Designing an antibody against a putative bacterial endonuclease

The target is a putative endonuclease from bacteria: MEKYYVYLLVSLMDNSWYIGYTSNLDERIIQHNSGRTITTSKKMPWEILYYEVSFTKQDAIAREKYLKSGMGRRYLKNRLKNQLDF

The starting antibody Fv, with each chain numbered sequentially: VH: EVQLVESGGGLVQPGKSLKLSCEASGFTFSSYAMHWVRQAPGRGLESVAYINEYGSFKKYADAVKGRFTVSRDNAKNLLFLQMNILKSEDTAMYYCARGTRYLDYWGQGTMVTVSS VL: DIQMTQSPSSLPASLGDRVTINCQASQDISKGVNWYQQKPGKAPKLLIYYANNLADGVPSRFSGSGSGRDSSFTISSLESEDIGSYYCQQGYRLPFTFGPGTKLEIK

Co-folded model of the target and the binder:
């Protein structure tokens, strides 16, 4: 059963968020932290703050889209209220 | 049990080089960012270097930038600090410490004395 | 870079006293302050992370609070083993930086 991860990274440089999805979370985090991803290389290093697992690609894509929205950001802030406030 | 053991300190003359090591045990070393923090005699703590889990990102204090290089060997559970062009103001106890935003385990330190 | 200051620099206190140490950041650090204890001749030890979370094995007489630029650290009833230096550190933005320390002494 293939797993699809929707994840939240936070930059240690300016505490900005990055949300993405992947089938291989460990490899993707390494890519973000080694300058191999254009979108995120300028704000390295990145810390993982949260992830979810779906068992279909379509559900992961839909969830990523939601979490990138304003309502999704509110959901994440409430869910992660015991983390540093970013 | 998490342990961090620094080594490689000693007495050196200004302008010379020294390489410090930190050996990690009791945890998955490759899963943690690491820090070097120093403390001059009778003084406070000063961040020296940060290195992420993968060794792909490094950050230095301004006072050591261009002279010091942090590195890690995850296969051997080793953290290193290469110190070049040493100055008297680099005299300090050097600690390795584990963590990202907060440092939950520290070694006991290795003393570096830079004196003519 | 974010500069951290502490007050007081030296703090004489009696056993059983309530002790408070203050820390101030040059910029907003949210709850990104951590506190370390260093006993004489020893390595630092984490006591409090993210302003108010006790590290594992740390006695409940230690506590912290604060957000923004101002943070504080409190020992509710001073014990003889609490002698040493205390450092705040911001873990909010790289490079992470320490305060200058507060030396806690028994009167």

All structures here are computed, and every effect on binding is judged from those models rather than measured.

The first step combines heavy R101K with light G91I and Y92F, and is predicted to diminish binding sharply. In the parent (the best design so far), heavy R101 in CDR-H3 forms a salt bridge with target E47, hydrogen bonds to N15 and packs against L12, L84 and F86. Lysine keeps only the salt bridge, perhaps because it lacks arginine's broad, flat tip. Light I91 finds no steady contact, and light F92 holds target N15 as the tyrosine did. The lysine is the likeliest cause, though the three mutations cannot be separated.

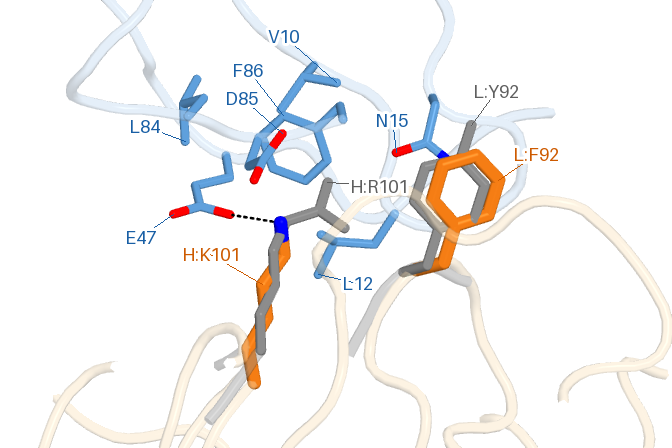
Heavy R101K and light Y92F near target L12, N15, E47 and F86, with old side chains in gray, new ones in orange and the target in blue. Dashes in these pictures mark polar contacts in a single prediction; the discussion ignores those that don't recur across predictions.

Light Y50P, in CDR-L2, leaves predicted binding about the same. The tyrosine lies against target L84, whereas proline rests on F86. Light S30 and A51 gain hydrogen bonds to the backbone of the target's tail, while heavy S56 loses its bond to target N33. The gains and losses may cancel, and the parent stays.

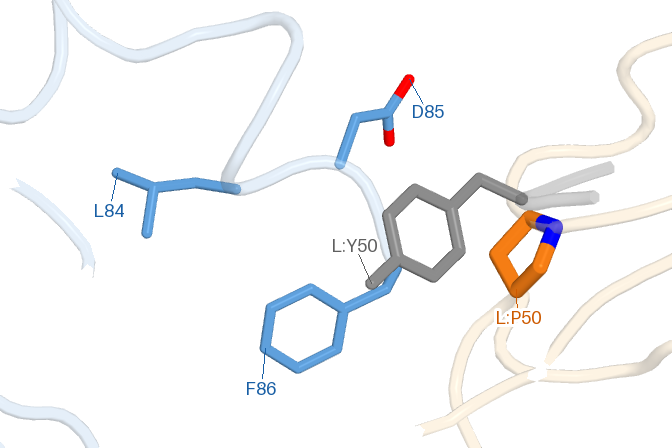
Light Y50P beside target L84, D85 and F86.

Next come heavy F57V, light R93S and light L94F, which together are predicted to diminish binding severely. The variant cannot be placed on the target with confidence, so only the old contacts offer clues. Heavy F57 covers target M44 and P45, light R93 grazes the L12 to N15 loop, and light L94 nestles against L12, M13 and P45. Shrinking one hydrophobic side chain while enlarging another could spoil the fit around target P45.

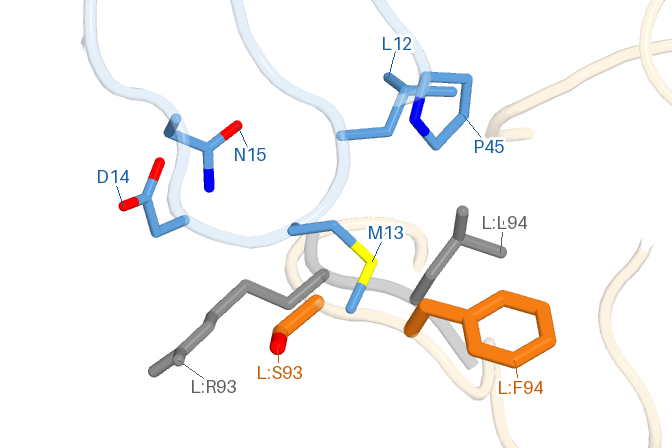
Light L94F and R93S, laid onto the parent's pose, near target L12 to N15 and P45.

Light F96V is predicted to diminish binding. The phenylalanine in CDR-L3 packs against target L12, and valine makes no lasting contact. The shorter side chain probably cannot reach the leucine, leaving part of its greasy surface uncovered.

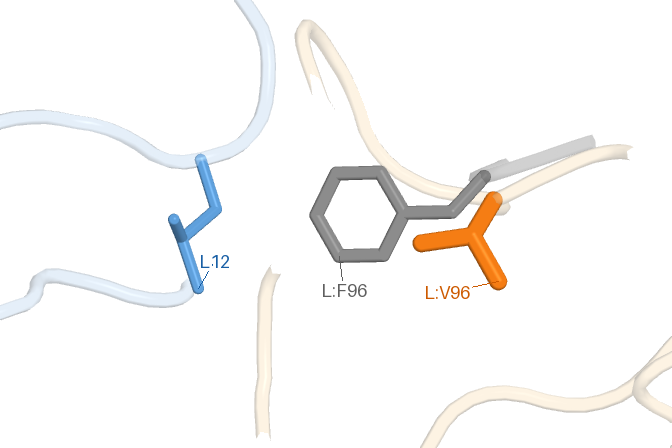
Light F96V next to target L12.

Heavy N52I, in CDR-H2, is predicted to boost binding. Asparagine only brushes target N33, while isoleucine packs against both N33 and P45. A branched hydrocarbon seems to suit the nonpolar proline ring better than an amide, which is costly to bury without a hydrogen bond partner. This variant becomes the parent.

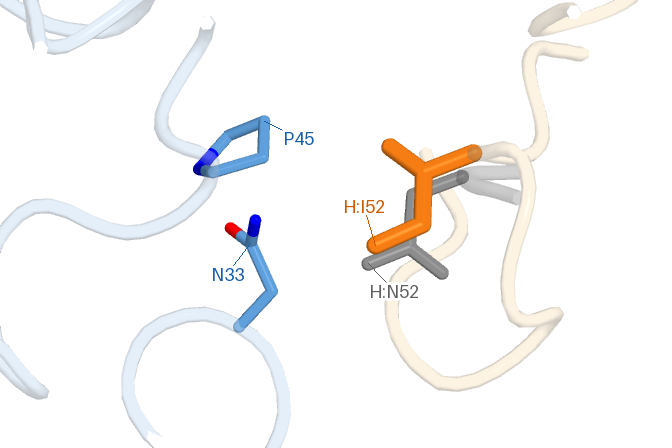
Heavy N52I with target N33 and P45.

With heavy R101E, predicted binding falls steeply. No reliable pose emerges, but the arginine's contacts suggest why. Glutamate would put a negative charge beside target E47, turning attraction into repulsion, and it is poorly suited to replace the packing against target L12, L84 and F86.

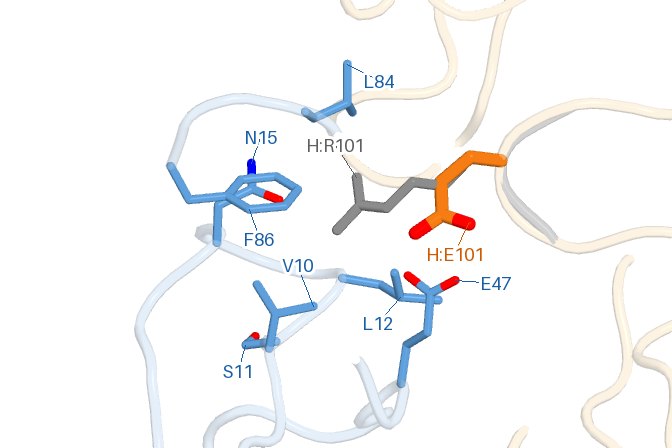
Heavy R101E, laid onto the parent's pose, among target L12, N15, E47, L84 and F86.

The models predict a boost in binding from light Y92W. Both residues pack against target N15 and hydrogen bond to it through their backbone, but tryptophan also reaches L84 and F86. Its larger ring system appears to bridge the target's loop and hydrophobic tail. Nearby, light R93 gains contact with target D14, while heavy R101 lets go of L84. The tryptophan is carried forward.

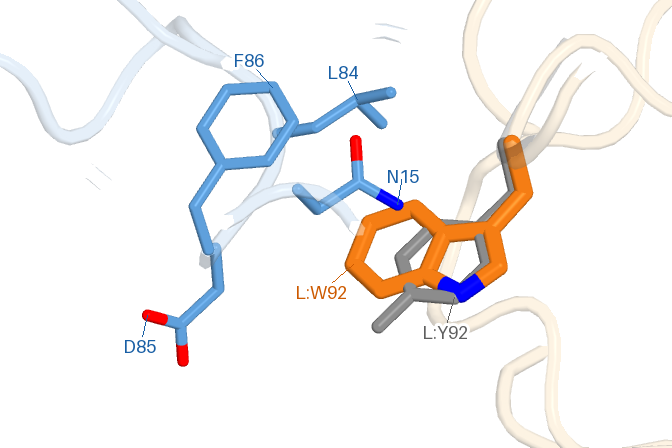
Light Y92W with target N15, L84, D85 and F86.

Combining heavy S56G and F57Y with light W92A is predicted to diminish binding. Alanine retains the backbone bond to target N15 but none of the tryptophan's packing. Heavy G56 gives up the serine's hydrogen bond to target N33, while heavy Y57 still covers M44 and P45. Light S30 and K31 pick up contacts with the target's tail, apparently too little to compensate. Either truncation could be responsible.

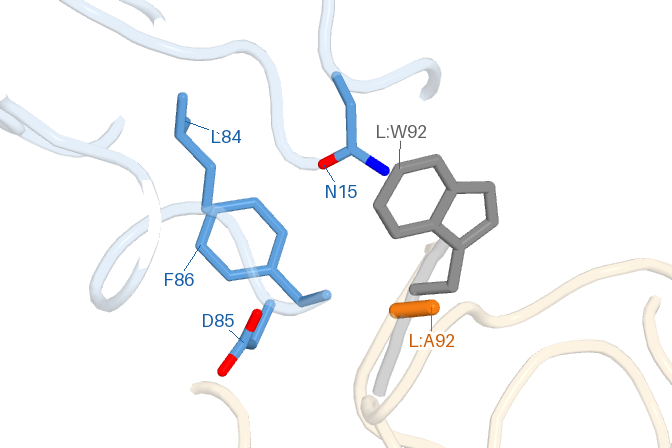
Light W92A with target N15, L84, D85 and F86.

Heavy F57G also diminishes predicted binding. The phenylalanine lies across target M44 and P45, whereas glycine merely skims N33 and P45. Heavy Y50 now meets target P45 and heavy Y54 bonds to D26, but these adjustments do not seem to replace a ring on a hydrophobic patch. Glycine may also loosen CDR-H2.

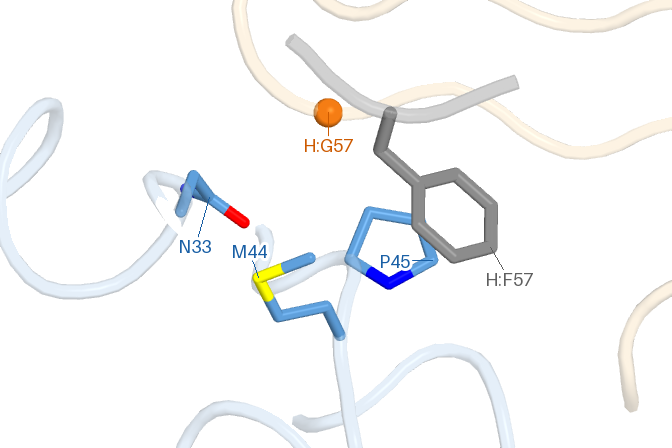
Heavy F57G near target N33, M44 and P45.

Heavy S56N makes little difference to predicted binding. Serine hydrogen bonds to the backbone of target N33 and touches S34; asparagine bonds to the backbone of I30 and packs against N33. Alongside it, heavy Y54 trades target N33 for a hydrogen bond and packing with D26. This looks like an even exchange along the target's helix, and the parent is retained.

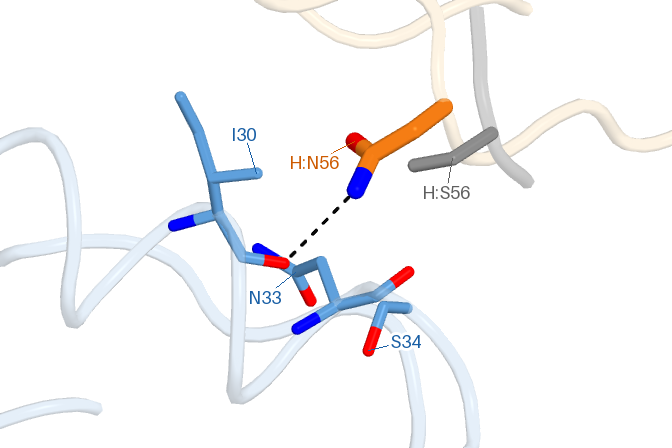
Heavy S56N beside target I30, N33 and S34.

Predicted binding is likewise about unchanged by light L94I. Isoleucine preserves the backbone-to-backbone hydrogen bond with target L12 and the packing on L12 and P45, losing only M13. A hydrophobic side chain of the same size seems to do the job, and the parent keeps its leucine.

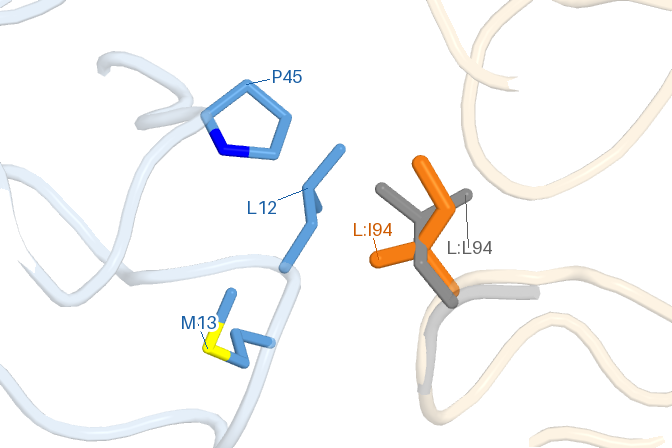
Light L94I with target L12, M13 and P45.

At the same position, light L94Q is predicted to diminish binding. Glutamine keeps the backbone bond and the packing with target L12 but loses both M13 and P45, and heavy Y50 slips off L12. Since isoleucine gave up target M13 without harm, the likelier costs are the missing P45 contact and a polar amide in greasy surroundings.

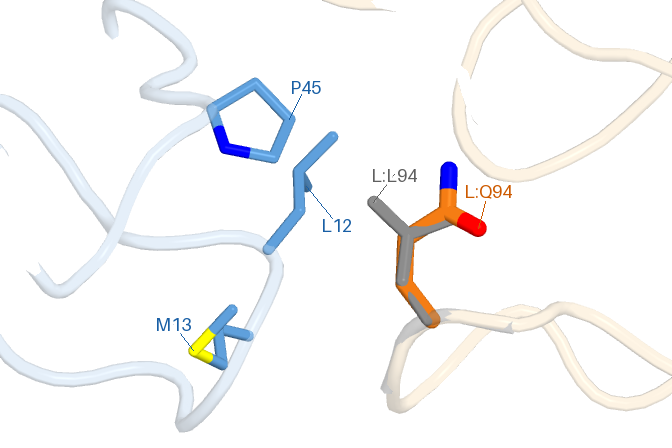
Light L94Q with target L12, M13 and P45.

The next step joins heavy E53R and S56N with light R93L, and is predicted to boost binding. Heavy position 53 has no stable target contact before or after. Heavy N56 repeats its earlier shift to the backbone of target I30, again with heavy Y54 bonding to D26. Light L93 packs on target D14, where the arginine also touched M13. Heavy T100 gains contact with target E47, while heavy R101 loses both that salt bridge and its packing on L12.

These contacts do not explain the gain well. Heavy S56N was neutral alone, which points to the other mutations or to the combination. All three enter the new parent.

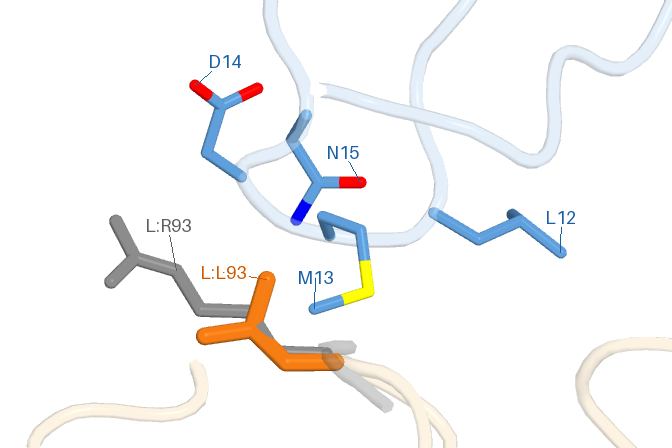
Light R93L along target L12, M13, D14 and N15.

Heavy Y50F has no clear effect on predicted binding. Either ring packs against target L12, suggesting that the hydroxyl contributes little. The parent keeps its tyrosine.

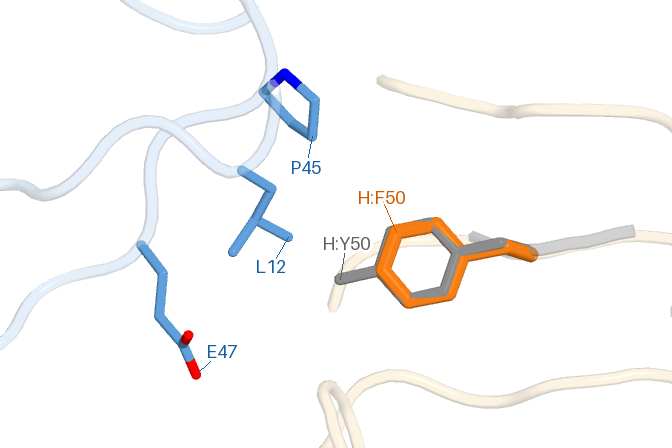
Heavy Y50F near target L12, P45 and E47.

Heavy F57Y, now on its own, leaves predicted binding essentially level, and the parent stands. Tyrosine covers target M44 and P45 just as phenylalanine does. Taken with the glycine result, this suggests that the ring is what counts, and that the earlier loss in the triple mutant containing F57Y came from its companions.

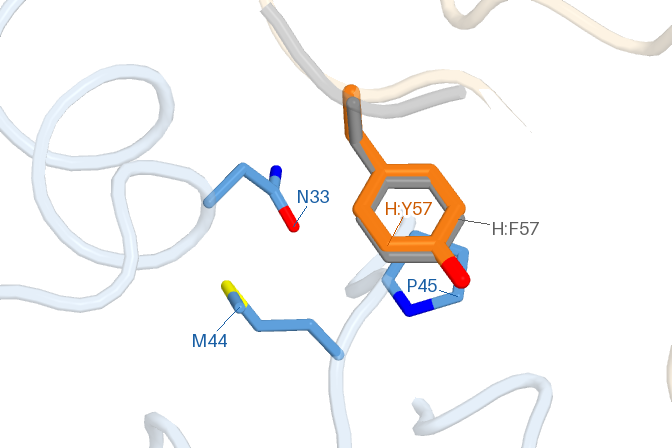
Heavy F57Y near target N33, M44 and P45.

Heavy R101V is predicted to diminish binding greatly. In this parent the arginine hydrogen bonds to target N15 and packs on F86, while valine only grazes L12. The losses spread: light K31 and Y50 release target D85, and light F96 releases L12. Because the E47 salt bridge was already absent, arginine's value probably extends beyond charge pairing to its reach and hydrogen bonding.

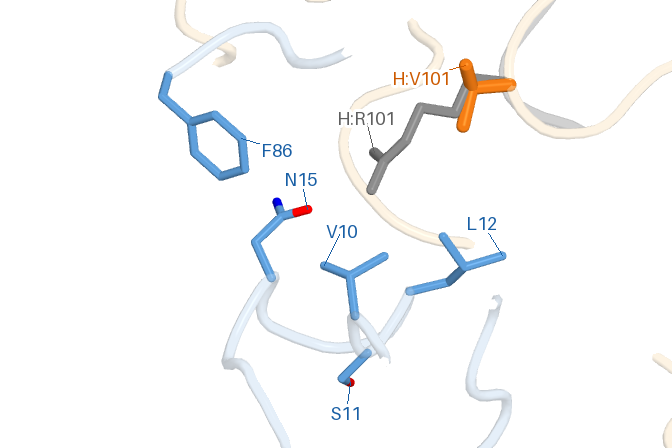
Heavy R101V near target L12, N15 and F86.

Heavy R101N with light L93H and L94W brings a large drop in predicted binding. The models find no trustworthy pose, so the new contacts are unknown. Asparagine is probably too short to span target N15 and F86 as arginine does, tryptophan may crowd the leucine's place between L12 and P45, and histidine alters the contact with D14. Their individual shares cannot be told apart.

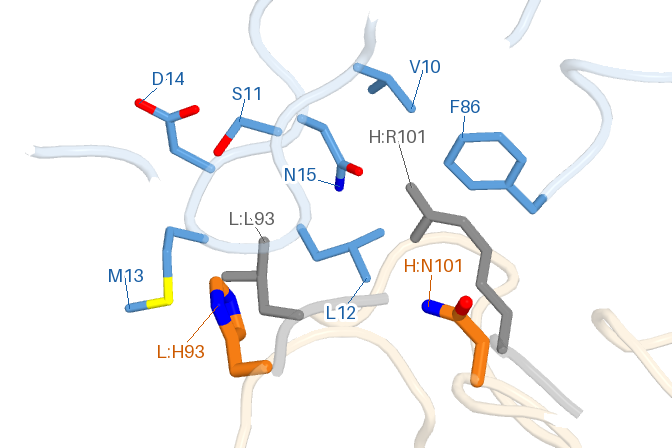
Heavy R101N and light L93H, laid onto the parent's pose, near target L12 to N15 and F86.

The best design overall therefore carries heavy N52I, E53R and S56N with light Y92W and R93L. It has a confidently modelled interface and is predicted to bind far better than the starting antibody.

Its sequence is: VH: EVQLVESGGGLVQPGKSLKLSCEASGFTFSSYAMHWVRQAPGRGLESVAYIIRYGNFKKYADAVKGRFTVSRDNAKNLLFLQMNILKSEDTAMYYCARGTRYLDYWGQGTMVTVSS VL: DIQMTQSPSSLPASLGDRVTINCQASQDISKGVNWYQQKPGKAPKLLIYYANNLADGVPSRFSGSGSGRDSSFTISSLESEDIGSYYCQQGWLLPFTFGPGTKLEIK

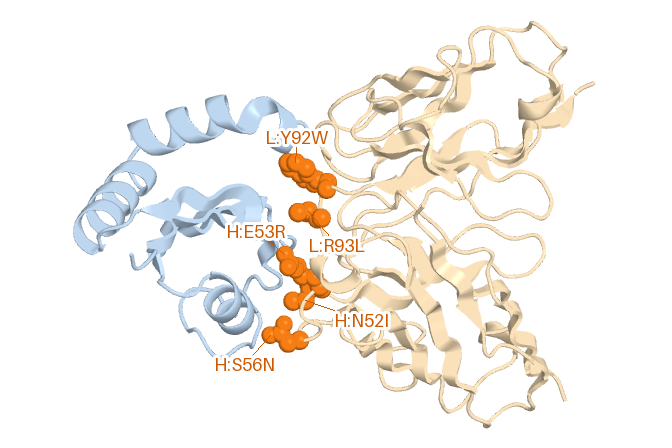
The final complex, with the target in pale blue, the antibody in pale orange and side chains that differ from the start as orange spheres.

Against this target, the predictions favor hydrophobic cover for L12, M44 and P45. That means phenylalanine at light 96, leucine or isoleucine at light 94, isoleucine at heavy 52, and phenylalanine or tyrosine at heavy 50 and 57. They also favor large side chains that link target N15 to F86 in the tail: tryptophan at light 92 and, above all, arginine at heavy 101. Along the target's helix, heavy Y54 packs on I29 and I30, and either serine or asparagine at heavy 56 can supply a hydrogen bond to the backbone.

The models argue against replacing heavy R101, especially with a short or acidic residue, against shrinking the rings at heavy 57 and light 96, and against a polar residue such as glutamine at light 94. Bulky aromatics at light 94 are suspect too, although they appear only alongside other mutations.